User: The target is a BPSL0067 family protein from Betaproteobacteria.

Target sequence: MAYVYAQVDDLEGTEKVGSKQCVALLQQYAGLPRTSSWKEGKAVLGELTLPKGTAIATFVNGRYPNQGSGNHAAIYISQTLNGIWVMDQWASDTSKPKVSKRFLRRKGKNADGAYIDPSNNADAYSVIE

Starting minibinder: MKFKPIDDDNTMEELIEERVKLNLMGAMFFEELQKLEYLKEEYPDDEAVNEMIEMIDDIMVELGKREEKVMELMEQ

Co-folded model of the target and the binder:
């Protein structure tokens, strides 16, 4: 089933946790297991009943890749028709030294049907199960 | 981009109208960005295409921030 940390708003401005990688935030607060066990659930956009605090990520062929770039995980706050608000952290993004709330706009797909810039693209996110 | 001031003195009808306008504007800009991303794939070094993408991306982020404020006011 989905993983939820309902107090997600309290995380804004707190120190990055664990390895500082995006996954560490979810593991610490929403209790997620190792990424190898994650399964792709429902797409986030369009799921109007999705609880605030739901753990979400980008997926490739139903799995969270255990490889360098192009994937991301965050904690869901809310959505609009044009994007989603998330709480996340990034080890490599020194411009955001703390856990931060950010808006991910829709970027859609390229001509080949792959999500454009998936880690920064609201269309690419699904619920982690 | 500058928006008209909005606060807790606005009526629910005004807040709903603002949200509809923001979503319509966002949909229009999203469609334009899809075209620009296609052009970027064909002309990756074109500074005008890249600059337009950056400008519209900033606009869409501001629309999202504005809509969040509207939604917060609607919940009061």
């Amino acid at each position: 089933m989905a993983y939820v940390y309902a107090q997600v708003d309290d995380l804004e401005g707190t120190e990055k946790v664990g390895s500082k990688q995006c996954v560490a935030l979810l593991q610490q607060y929403a209790g997620l297991p190792r990424t190898s066990s994650w399964k792709e659930g429902k797409a986030v956009l369009g799921e109007l009943t999705l609880p605030k605090g739901t753990a979400i990520a980008t997926f490739v062929n139903g799995r969270y890749p255990n490889q360098g770039s192009g994937n991301h995980a965050a904690i869901y706050i809310s959505q609009t028709l044009n994007g989603i608000w998330v709480m996340d952290q990034w080890a490599s993004d020194t411009s955001k030294p703390k856990v931060s709330k950010r808006f991910l706009r829709r970027k859609g797909k390229n001509a080949d049907g792959a999500y454009i810039d998936p880690s920064n693209n609201a269309d690419a996110y699904s619920v982690i199960e | 981009m500058k928006f008209k001031p909005i606060d807790d003195d606005n009526t629910m009808e005004e807040l709903i109208e603002e949200r509809v306008k923001l979503n319509l504007m966002g949909a229009m800009f999203f469609e334009e960005l899809q075209k620009l991303e296609y052009l970027k794939e064909e002309y990756p070094d074109d500074e005008a295409v890249n600059e337009m993408i950056e400008m519209i991306d900033d606009i869409m982020v501001e629309l999202g921030k504005r809509e969040e404020k509207v939604m917060e006011l609607m919940e009061q």

How does the binder sit?

Model: Two helices meet the target. On the first, N23 touches target L81, F30 lies against target R106, K107 and G108, and L33 and E37 reach target R105 and I116, respectively. The second crosses the target's strands, where binder D57 and E68 form salt bridges with R105 and K101, and binder K65 rests on W85. All structures and outcomes here are model predictions, so experiments could show something different.

User: What do V61W and E68P do together?

Model: In helix 2, V61 grazes target F103, while E68 contacts target W85 and K101. The candidate ranks lower, with no reliable placement. Proline may disrupt the helix, but the tryptophan could also contribute.

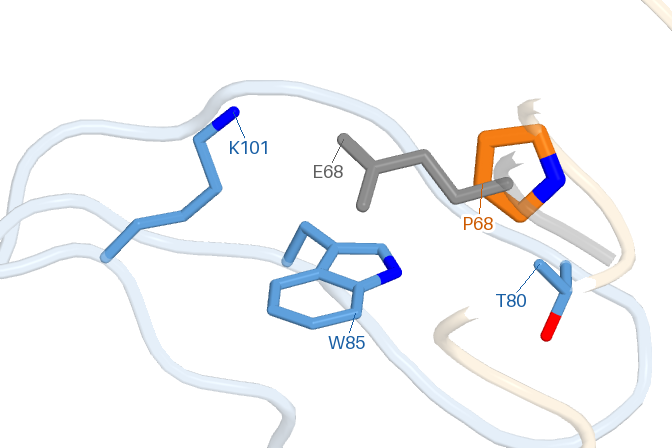
E68P near target T80, W85 and K101, with the old side chain gray, the new one orange and target residues blue. In every panel, a dashed line is a polar contact in that particular model; only those that persist from model to model count as bonds in the text.

User: What about G64A?

Model: G64, in helix 2, only skims target W85 and F103. The modelled interface improves, making this the reference, the best design so far. Alanine nestles against both rings, probably filling a small gap while steadying the helix. Binder E37 also gains a salt bridge to target R105, and M60 reaches target N82.

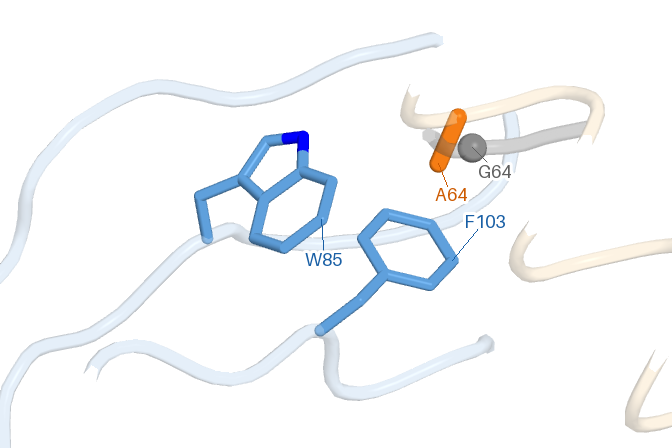
G64A beside target W85 and F103.

User: And L22I?

Model: L22, in helix 1, brushes target N82. The ranking holds level, so leucine stays. Isoleucine makes the same marginal contact.

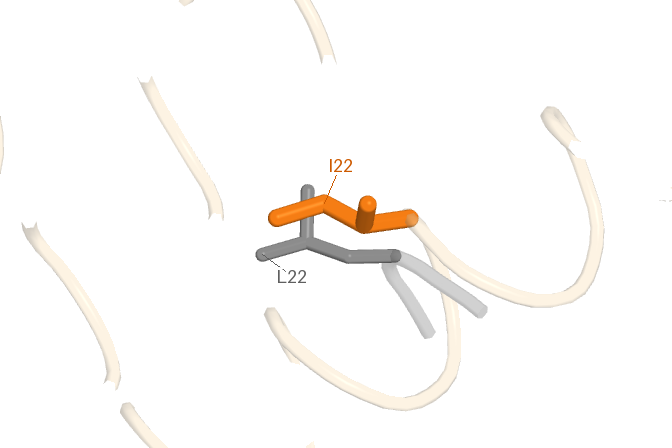
L22I, with no target residue close enough to draw.

User: Does D7N matter?

Model: D7 sits in a loop without lasting target contact. The modelled interface is essentially unchanged, and aspartate stays. Asparagine makes no stable contact either.

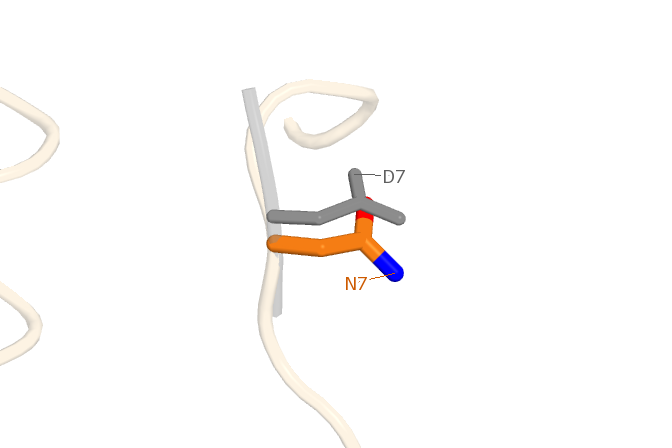
D7N, with no target residue near enough to show.

User: How about L33M with K65E?

Model: L33 leans on target R105, and K65 on target W85. This candidate ranks lower. Both contacts persist, though binder M60 loses target N82. Glutamate may suit the aromatic ring less than lysine, but neither replacement is isolated.

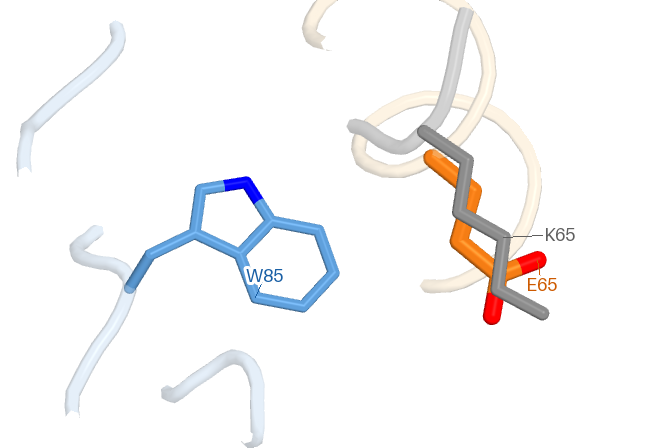
K65E beside target W85.

User: What happens with F30W?

Model: F30 covers target loop residues R106 and K107. The modelled interface deteriorates. Tryptophan only grazes R106, suggesting that the larger ring fits this loop poorly.

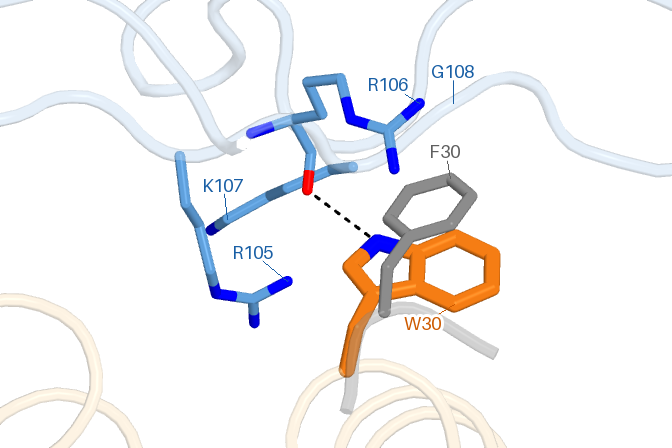
F30W near target R105, R106, K107 and G108.

User: And E68F?

Model: E68 touches target W85 and pairs with target K101. The candidate ranks about level, so glutamate stays. Phenylalanine contacts target I77, W85 and K101, and binder A27 gains a backbone hydrogen bond to target N82. These gains may offset the lost salt bridge.

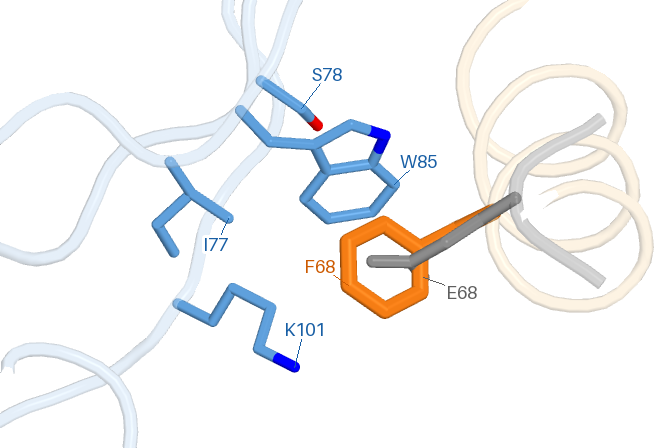
E68F among target I77, S78, W85 and K101.

User: What does M60I do?

Model: M60, in helix 2, spans target N82 and R105. The ranking hardly moves, and methionine remains. Isoleucine keeps R105 and exchanges N82 for target F103, apparently an even trade.

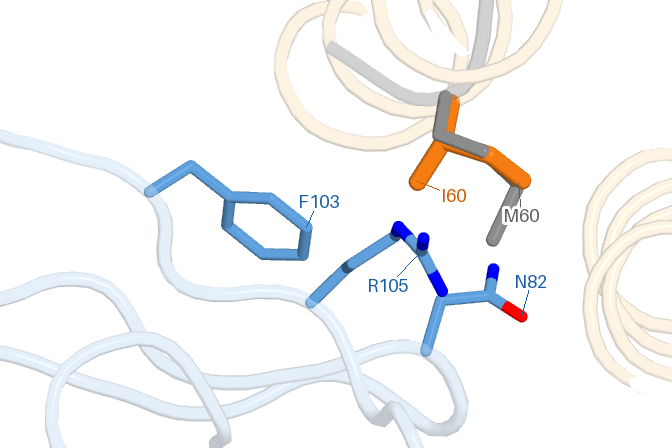
M60I near target N82, F103 and R105.

User: What about G26Q?

Model: G26, in helix 1, skims target N82. The modelled interface holds steady, so glycine stays. Glutamine rests against N82, and binder N23 hydrogen-bonds to it. However, N23 loses target L81, E37 loses its salt bridge, and D57 loses packing against target R105, plausibly cancelling the gain.

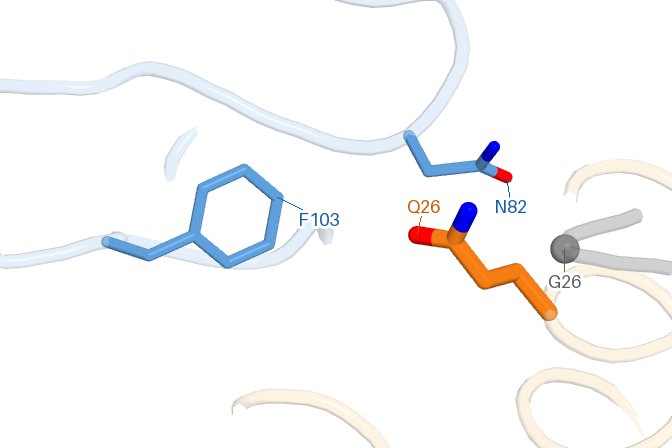
G26Q near target N82 and F103.

User: And F30H with M71Q?

Model: F30 lies against target R106 and K107, while M71, in helix 2, has no persistent partner. The candidate ranks higher and becomes the reference. Histidine both touches and hydrogen-bonds to R106, whereas glutamine stays unengaged. A compact polar ring may suit this loop, though the credit cannot be divided.

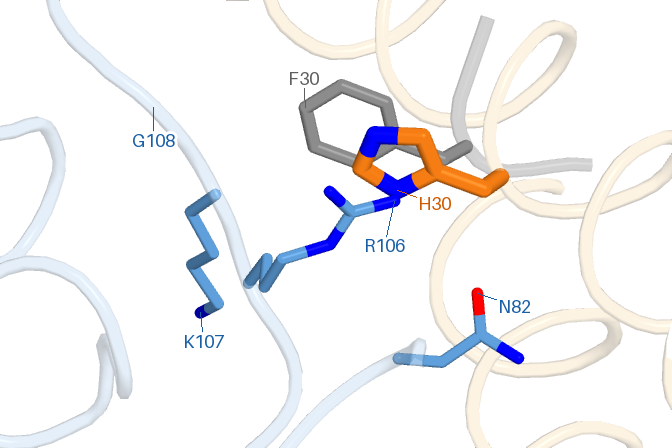
F30H near target N82, R106, K107 and G108.

User: What do L33H, I53W and A64T give?

Model: L33 contacts target R105, I53 grazes it from helix 2, and A64 sits against target W85 and F103. The modelled interface deteriorates sharply, leaving no trustworthy pose. Branched threonine could crowd the rings, but any of the three may be responsible.

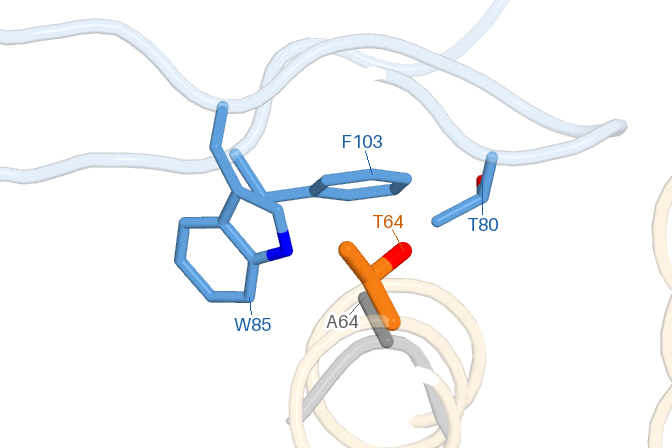
A64T, laid onto the earlier design's pose, near target T80, W85 and F103.

User: How about G26W, V61K and E68M?

Model: G26 brushes target N82, V61 now rests on target F103, and E68 meets target W85 and K101. This combination ranks far lower and cannot be placed reliably. Added bulk, a charge beside F103 and the missing salt bridge are all possible causes.

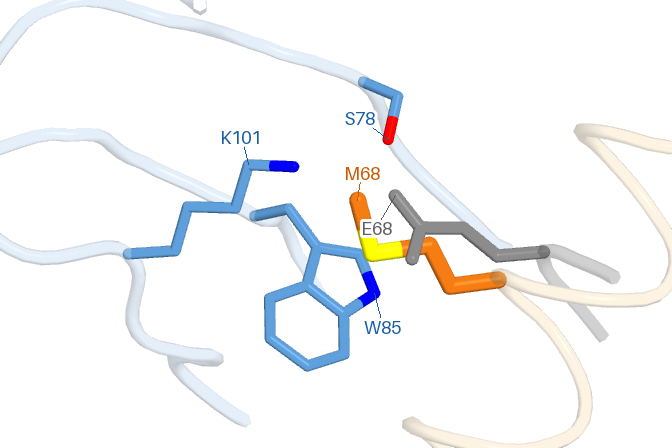
E68M near target S78, W85 and K101.

User: And A64H with E68Y?

Model: Both original residues touch target W85, with A64 also meeting target F103 and E68 target K101. The ranking drops steeply, and the pose is uncertain. Since phenylalanine is tolerated at 68, crowding by histidine at 64 seems the likelier cause, though it is not isolated.

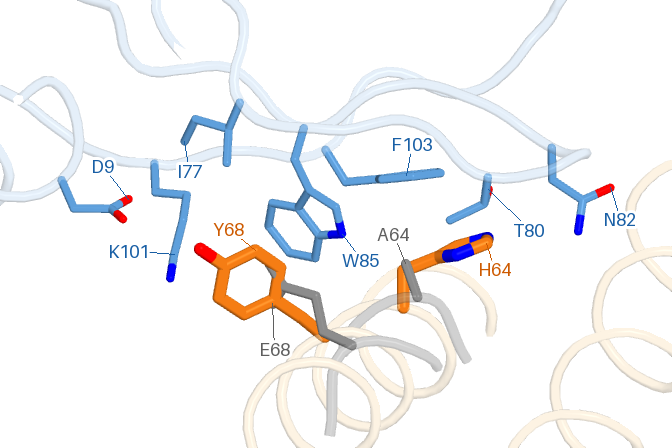
A64H and E68Y amid target D9, I77, T80, N82, W85, K101 and F103.

User: What does A64G do?

Model: Alanine's methyl group lies against target W85 and F103. The modelled interface deteriorates greatly, with no dependable placement. This single replacement supports the inference that the methyl matters, through packing, helix stability or both.

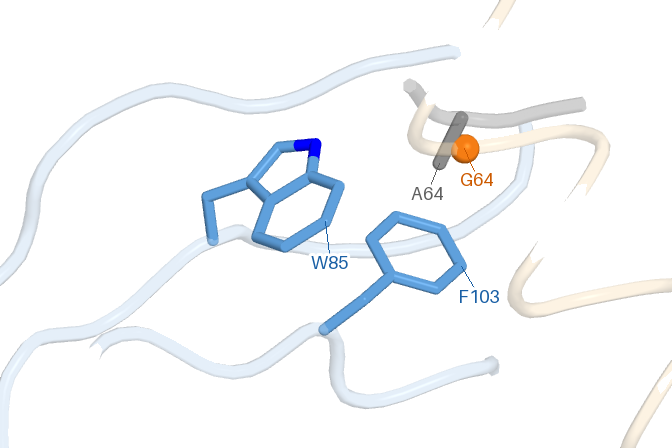
A64G beside target W85 and F103.

User: What about V61W alone?

Model: V61 sits against target F103. The candidate ranks lower. Despite its size, tryptophan only brushes F103 and target W85, so it probably cannot settle where valine fits.

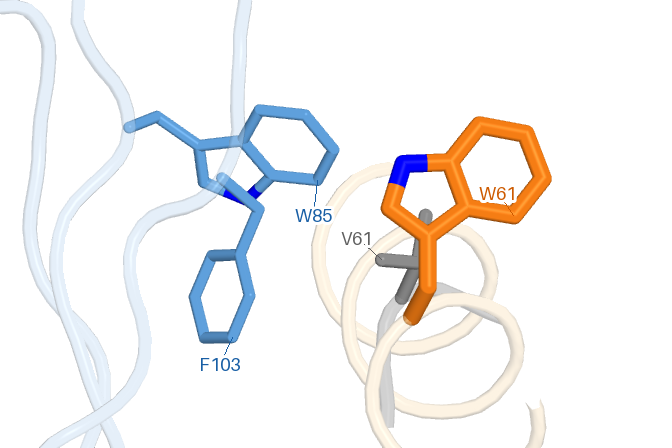
V61W near target W85 and F103.

User: And E37D with Y38E?

Model: In helix 1, E37 pairs with target R105 and touches target I116, while Y38 has no regular partner. The modelled interface improves, and both replacements enter the reference. Aspartate keeps the salt bridge without the I116 contact, and E38 stays unengaged. Extra negative charge may suit this basic patch, but the contacts do not explain the gain.

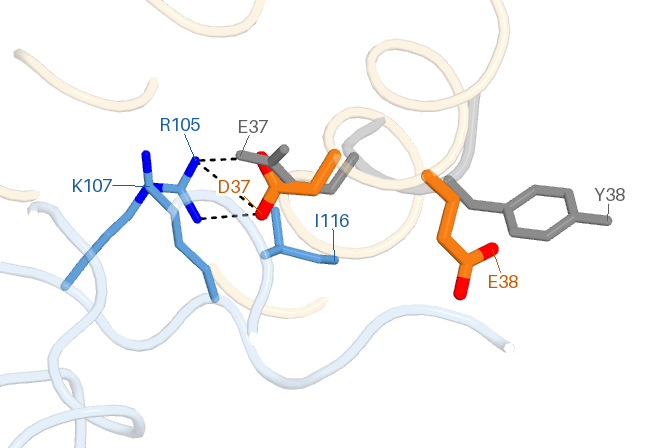
E37D and Y38E near target R105, K107 and I116.

User: What happens with V61P?

Model: In this reference, V61 lightly touches target W85 and F103. The candidate ranks far lower. Proline does contact F103, so the likely cost is distortion of helix 2, where it removes a backbone hydrogen bond.

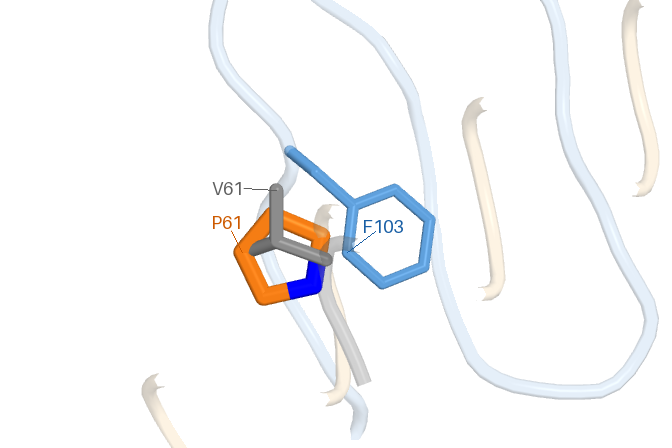
V61P beside target F103.

User: How about R19L, A27T and E51G?

Model: A27, in helix 1, skims target N82. Neither R19 in that helix nor E51 in the other holds a target contact. The candidate ranks higher and becomes the reference. T27 grazes target L81 and N82, while L19 and G51 remain unengaged. Binder E67 and Q71 gain hydrogen bonds to the backbone of target L81 and Q79, respectively. A small shift in seating could explain this, without singling out any replacement.

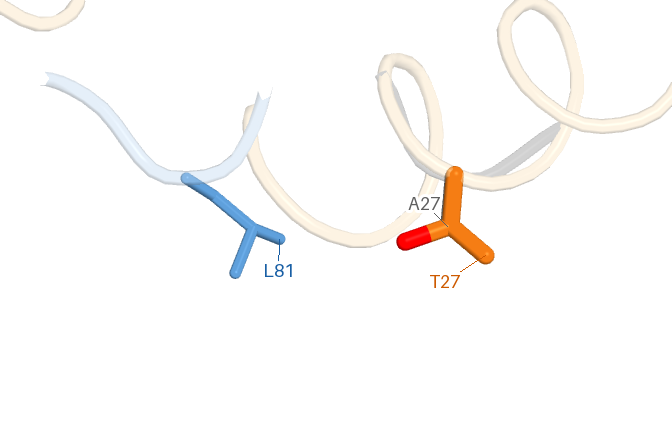
A27T beside target L81.

User: Which design is best overall?

Model: That last reference, which ranks far higher than the start and has a confidently predicted interface. It carries R19L, A27T, F30H, E37D, Y38E, E51G, G64A and M71Q.

Final sequence: MKFKPIDDDNTMEELIEELVKLNLMGTMFHEELQKLDELKEEYPDDEAVNGMIEMIDDIMVELAKREEKVQELMEQ

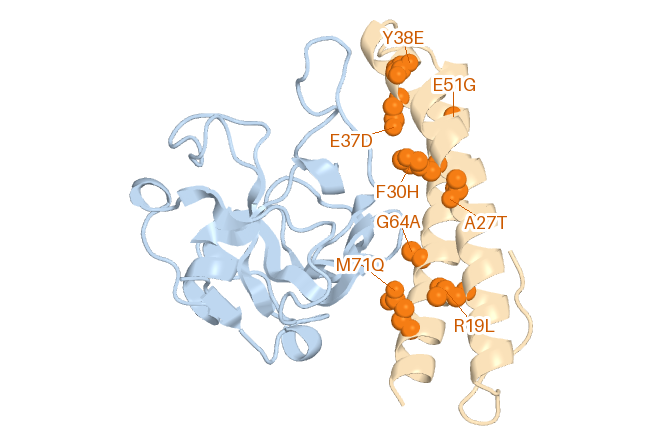
The final complex, with the target pale blue, the binder pale orange and side chains that differ from the start as orange spheres.

User: What does this target want from a binder?

Model: The predictions favor compact nonpolar residues against target W85 and F103: alanine at binder position 64, the best-supported choice, and valine at 61. Beside them, binder K65 and E68 rest on W85, with E68 also pairing with target K101, although phenylalanine serves about equally there.

Around target R105, the favored design places the acids D37 and D57 alongside nonpolar L33, and its H30 meets target R106. Polar side chains secure the edges: binder E41 hydrogen-bonds to target N110, and E67 and Q71 to the target's backbone.

The predictions disfavor glycine at binder position 64, proline or tryptophan at 61, and tryptophan at 30. Residues larger than alanine at 64 also look risky, though that evidence comes only from combined replacements.